Student: The target is a PAS domain-containing protein: MSQHLDELQEFHWMMDMLQTVDVGIVVLDRNLTVQVWNGFMESHSGLLPSEVRDKSLFSLFPTIKKEWFIKKTRPVFDLKTRAFMTWEQRPYLFKFPNYRPITGSELYMYQNITLSPLTSATGEVNYISMMIYDMTDVAVGKKQLEALQVTMSEAQESKHAL

The starting minibinder is: MEEEINAIVRIIAERFGVSEQVLQQGVDWVVKSLPPEPNEEGLAVFDREIAKYEGQAGTEEARQMVRVLRLLRRIMKRQLRNQ

Predicted structure:
């Protein structure tokens, strides 16, 4: 009894640590089914951990290009290497609404994603972790700078025409 | 459950730059030393434990334990604010 109570309290502390971080955390098995889904993911997806557990990432998020994602994750499993997705190359993996003020038509969160192997004691990679970083403020800042540069170029052209 | 806990431990340990062993030791300590409900005296218990490890300055394990204890203290402090 006390051993099971200690394990439950330990799990709650671990989950509380995951819930307090401002990054998304997902753990996937080799079939790319969801094993861990933290508070960031819950908040932005509207999906509870109980709704996503042991389900295919592709059934939960059909907008993810399955063959591309499998190709992206293969070296993480097979070669024990990290993989990285930048917001500049692909604005997001998960189509989450953007609730922050933005310039223009930015409706979705911009994301950087790191994929990392979770190596077992025997050296096998049975799971990978995914960390999702919200890059929306960075992307909005870049777009605001680009808009200012265009405005300055237009003003300079008008000055020369006079 | 066990597979989830193992994955969580690895992710948190990597995120905060601590060993899995030290992270586990810190969590074990808080489970045994504090009630599950957050309380103001719990923050002082964290501070005393942190001071103990800071007195052991010079070991990487002690520095990592301070990081873990500060994370756990921050979680309790946030829970107190949300009451």

Tutor: All structures and binding outcomes here are predictions from modelled complexes, not measurements.

Student: Is the binder variant with I12V and V31F worth synthesizing for tighter binding?

Tutor: No, it is predicted to bind worse. Neither design is placed reliably on the target, so contacts cannot explain why. The start remains the incumbent, our best so far.

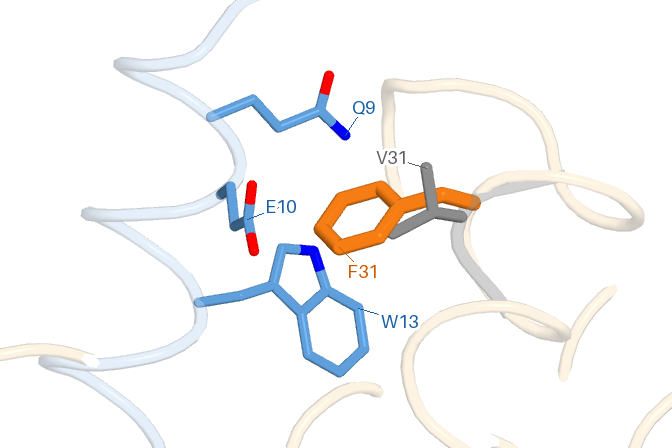
V31F near target Q9, E10 and W13, with the old binder overlaid on the new pose (old side chain gray, new orange, target blue). In every panel, a dashed line is a polar contact in that particular model; the text follows the consensus of the predictions, so the two can differ.

Student: Do E4L and Q79R make a better or worse binder?

Tutor: A far better one, by prediction, and both are kept. A credible pose appears: L4 rests against target Q35 and Y127, while R79 meets target W13 and forms a salt bridge with D16. This round cannot separate their contributions.

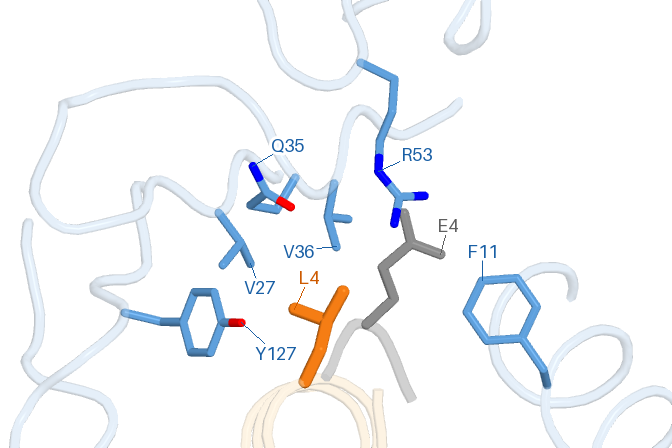
E4L among target F11, Q35, V36 and Y127.

Student: Do L4F, I5V, R10M and I75V leave binding unchanged?

Tutor: No, predicted binding goes down, so the incumbent stays. F4 shifts toward target F11 and V36. M10 reaches target L118 but gives up the hydrogen bond to T119's backbone, and the shorter V75 loses target T20. Any of these could contribute.

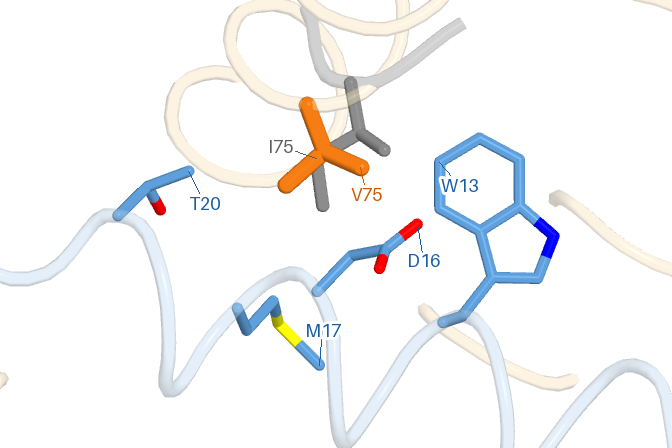
I75V beside target W13, D16, M17 and T20.

Student: What would you expect R10Q to do to binding?

Tutor: Probably strengthen it, and it joins the incumbent. Glutamine keeps the hydrogen bond to the target's T119 backbone and adds contact with L118. Its shorter, neutral side chain seems to fit this loop better than arginine.

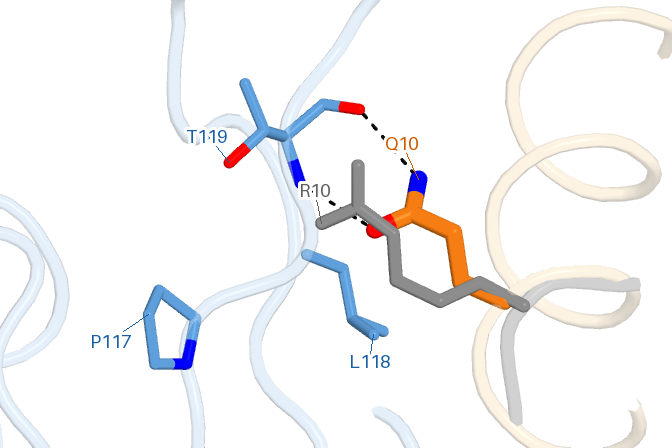
R10Q beside target P117, L118 and T119.

Student: Would I8T, I11Y, V27I and L71A bind better or worse than the incumbent?

Tutor: Far worse in the model, so they are dropped. The pose becomes uncertain. I8 had covered target F11, L18 and V36, and I11 target I25, L118 and S129. Polar threonine or bulky tyrosine may suit these largely greasy sites poorly, while A71 offers target M17 less surface.

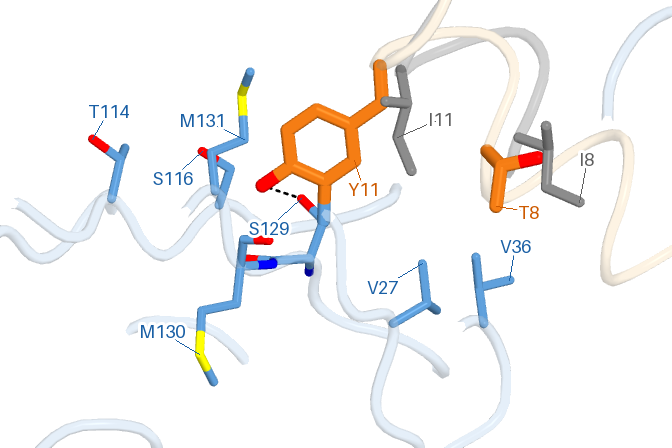
I11Y and I8T near target V27, V36, S129 and M131.

Student: Is E3D with I12L, R15V and L72F worth making for tighter binding?

Tutor: Probably not; predicted binding is similar, and the incumbent stands. D3 still hydrogen-bonds to target N126, L12 retains target M14, M17 and L18, and F72 retains target W13 and M17. V15 adds target M131, with no evident net benefit.

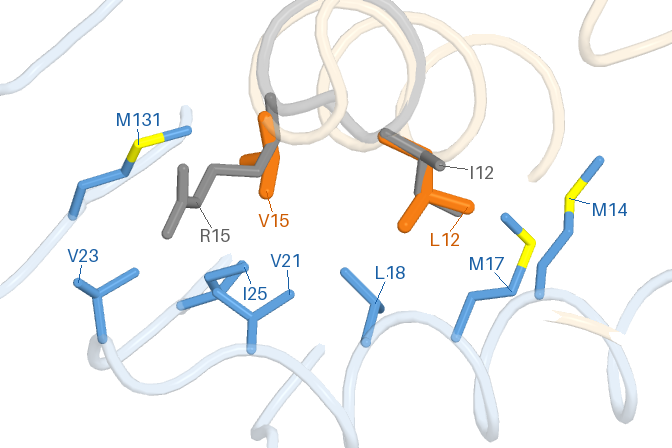
I12L and R15V near target M14, M17, L18, V21 and M131.

Student: Does I8L alone make a better or worse binder?

Tutor: Neither; it is predicted to stay comparable and is not kept. Both isomers touch target F11 and V36, and leucine exchanges L18 for M14, apparently an even hydrophobic trade.

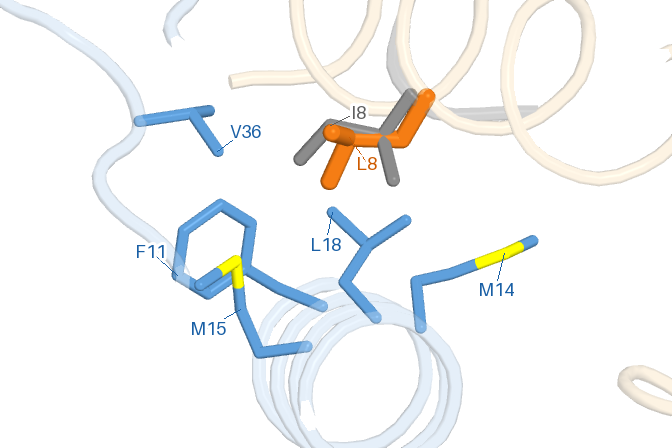
I8L among target F11, M14, L18 and V36.

Student: Do E3N, V9A, I12R and F16P leave binding unchanged?

Tutor: No, computed binding falls sharply, and none is retained. With no dependable pose, the reasons are inferred: R12 puts a charge where isoleucine nestled among target M14, M17 and L18, and P16 may distort the binder's first helix beside target V21.

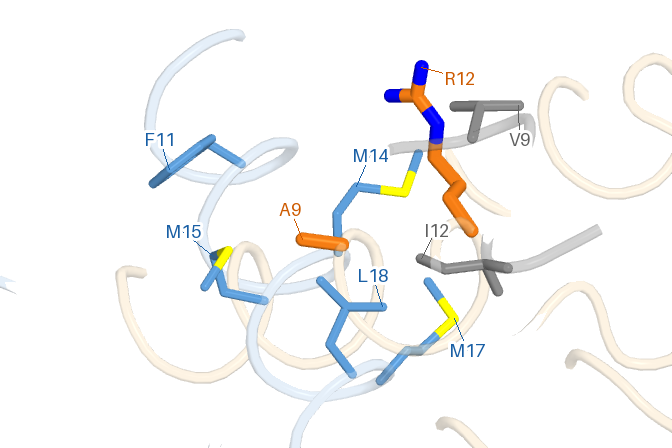
I12R and V9A, overlaid on the earlier design's pose, near target M14, M17 and L18.

Student: What should Q10A, I11V, L71V and L72Y do to binding?

Tutor: Probably weaken it greatly, so the incumbent holds. Each shortened side chain loses a target partner: A10 the T119 hydrogen bond, V11 the S129 contact, and V71 the T20 contact. Y72 gains a hydrogen bond to target W13's backbone, which apparently cannot compensate.

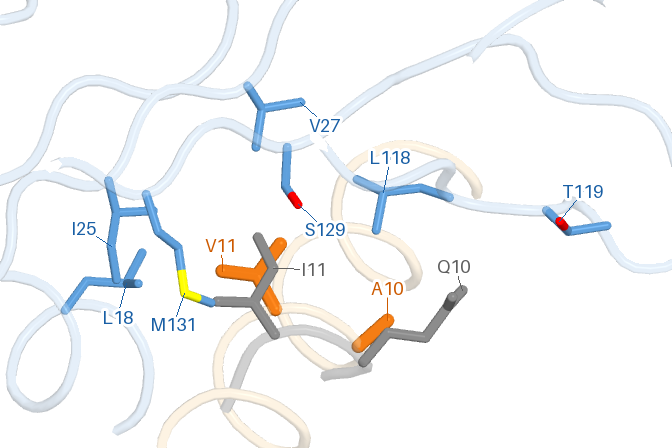
I11V and Q10A near target I25, L118, T119 and S129.

Student: Would E2R, I8L, R15L and G42L bind better or worse than the incumbent?

Tutor: Better, the model predicts, and all four carry forward. E2 sat near the target's likewise negative E7, whereas R2 forms salt bridges with E7 and E10. That is a plausible cause, though not isolated. L8, neutral alone, now also reaches target M15; L15 keeps target V21; L42 makes no lasting contact.

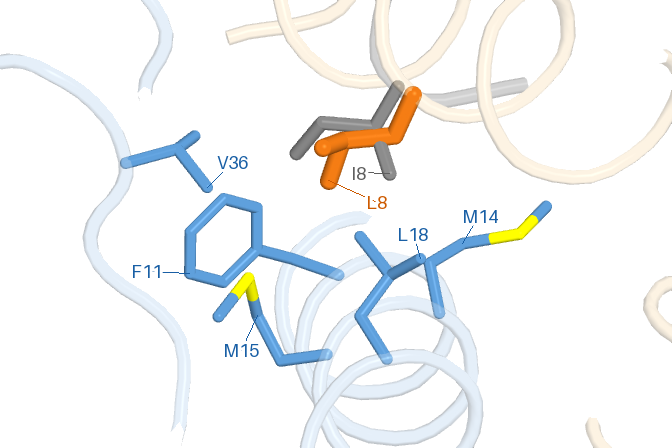
I8L surrounded by target F11, M14, M15 and V36.

Student: Is E3D with L8F, L15M and Q24M worth synthesizing?

Tutor: No, it is expected to bind far worse and is discarded. D3 loses target S120, N126 and Y127, although aspartate kept the N126 bond in an earlier round. F8, M15 and M24 on the binder all gain contacts, so perhaps the larger ring crowds its site and displaces the helix.

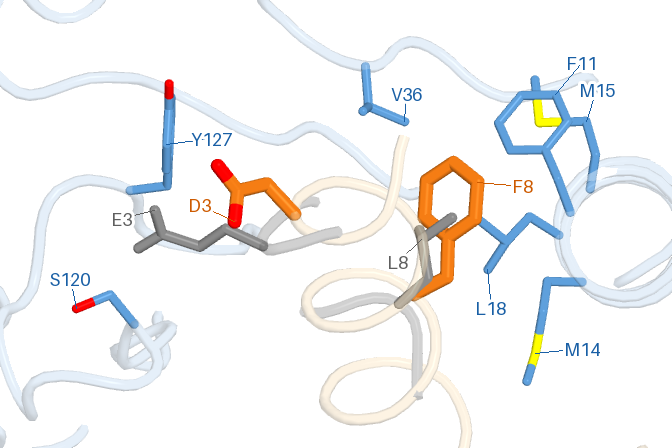
L8F and E3D near target F11, M14, L18, S120 and Y127.

Student: Does R79S make the binder better or worse?

Tutor: Neither; predicted binding is comparable, and R79 stays. Serine gives up target W13 and the D16 salt bridge, so these appear dispensable here. That hints that E4L mattered more when it arrived with Q79R.

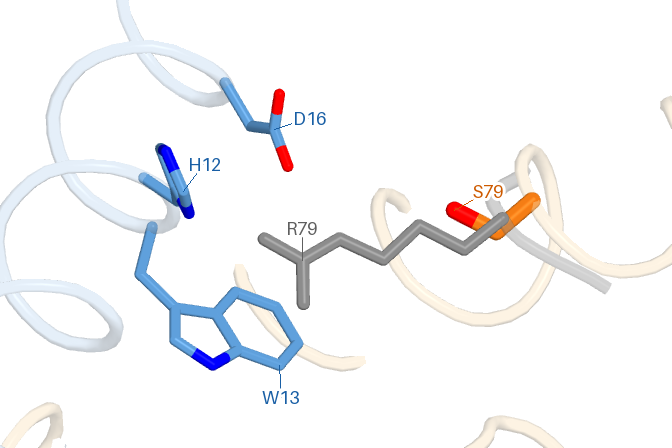
R79S near target H12, W13 and D16.

Student: Do M1E, I5M, E14Q and V31E leave binding unchanged?

Tutor: No, modelled binding drops steeply, and the incumbent remains. Q14 forfeits the salt bridge to target R82, and E1 trades target F11 for a hydrogen bond to Y127. E31 bonds to target E10's backbone but brings negative charge to an acidic patch. The cost may be shared.

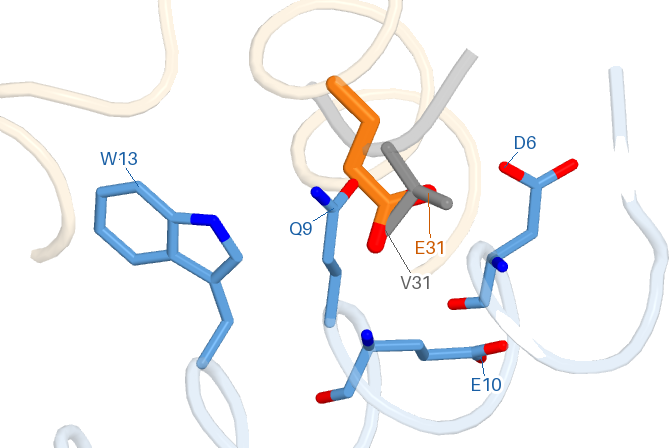
V31E beside target D6, Q9, E10 and W13.

Student: What effect on binding would you expect from V30I?

Tutor: Probably none, so V30 stays. Either side chain leans against target W13, and the extra carbon finds no new partner.

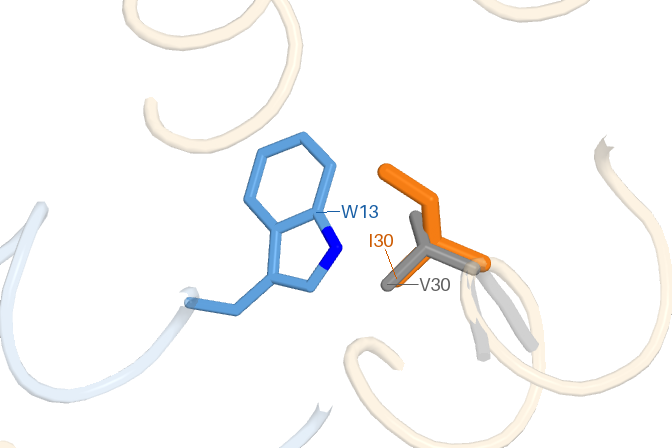
V30I beside target W13.

Student: Would E40D bind better or worse than the incumbent?

Tutor: About the same, by prediction, and it is not adopted. Neither acid, on the binder's third helix, consistently touches the target.

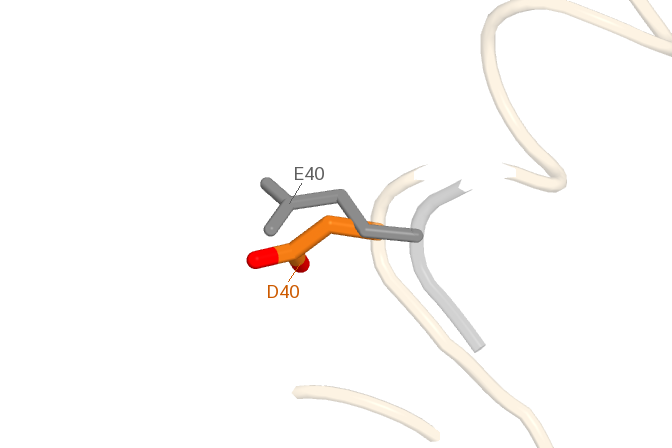
E40D, with no target residue close enough to draw.

Student: Is L4M with V27M, L72M and I75V worth making?

Tutor: Probably not; computed binding looks unchanged, so the incumbent stays. These hydrophobic mutations preserve their target partners: F11 and Y127 for M4, E10 and M14 for M27, and W13 and M17 for both M72 and V75. M27 also reaches target W13, without a net gain.

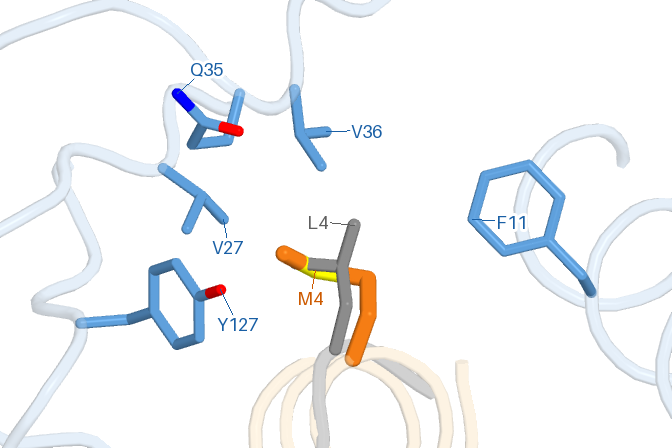
L4M among target F11, Q35, V36 and Y127.

Student: Which design is best overall?

Tutor: The one carrying E2R, E4L, I8L, R10Q, R15L, G42L and Q79R, with a confidently modelled interface and far better predicted binding than the start: MRELINALVQIIAELFGVSEQVLQQGVDWVVKSLPPEPNEELLAVFDREIAKYEGQAGTEEARQMVRVLRLLRRIMKRRLRNQ

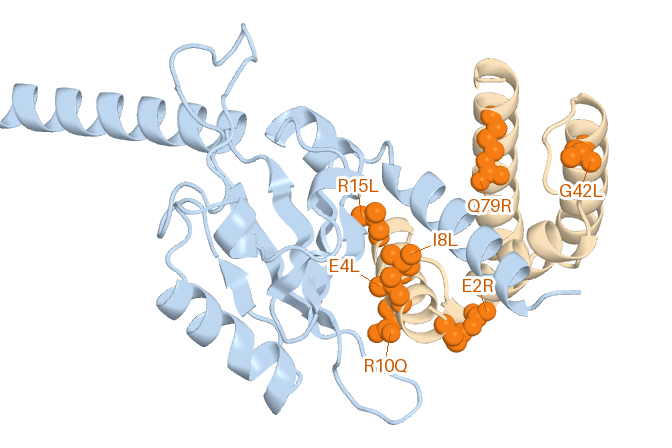
The final complex, target pale blue and binder pale orange, with side chains changed from the start as orange spheres.

Student: What does this target want from a binder?

Tutor: The predictions favor an aliphatic face on the binder's first helix: L4 against target F11 and Y127, leucine or isoleucine at 8 against F11 and V36, I11 against I25 and L118, and I12 against M14, M17 and L18. Binder positions 27, 30, 71, 72 and 75 extend the hydrophobic cover around target W13, M14 and M17, and several accept similar side chains.

Around that core, they favor glutamine at binder position 10 for the target's T119 backbone. Grouped mutations more tentatively support binder R2 near target E7 and E10, binder E3 near target N126, and binder E14 near target R82. They disfavor combinations that put polar, charged or aromatic residues at 8, 11 or 12, proline in the first helix, or more acid beside target E10, or that trim positions 10, 11 and 71 together.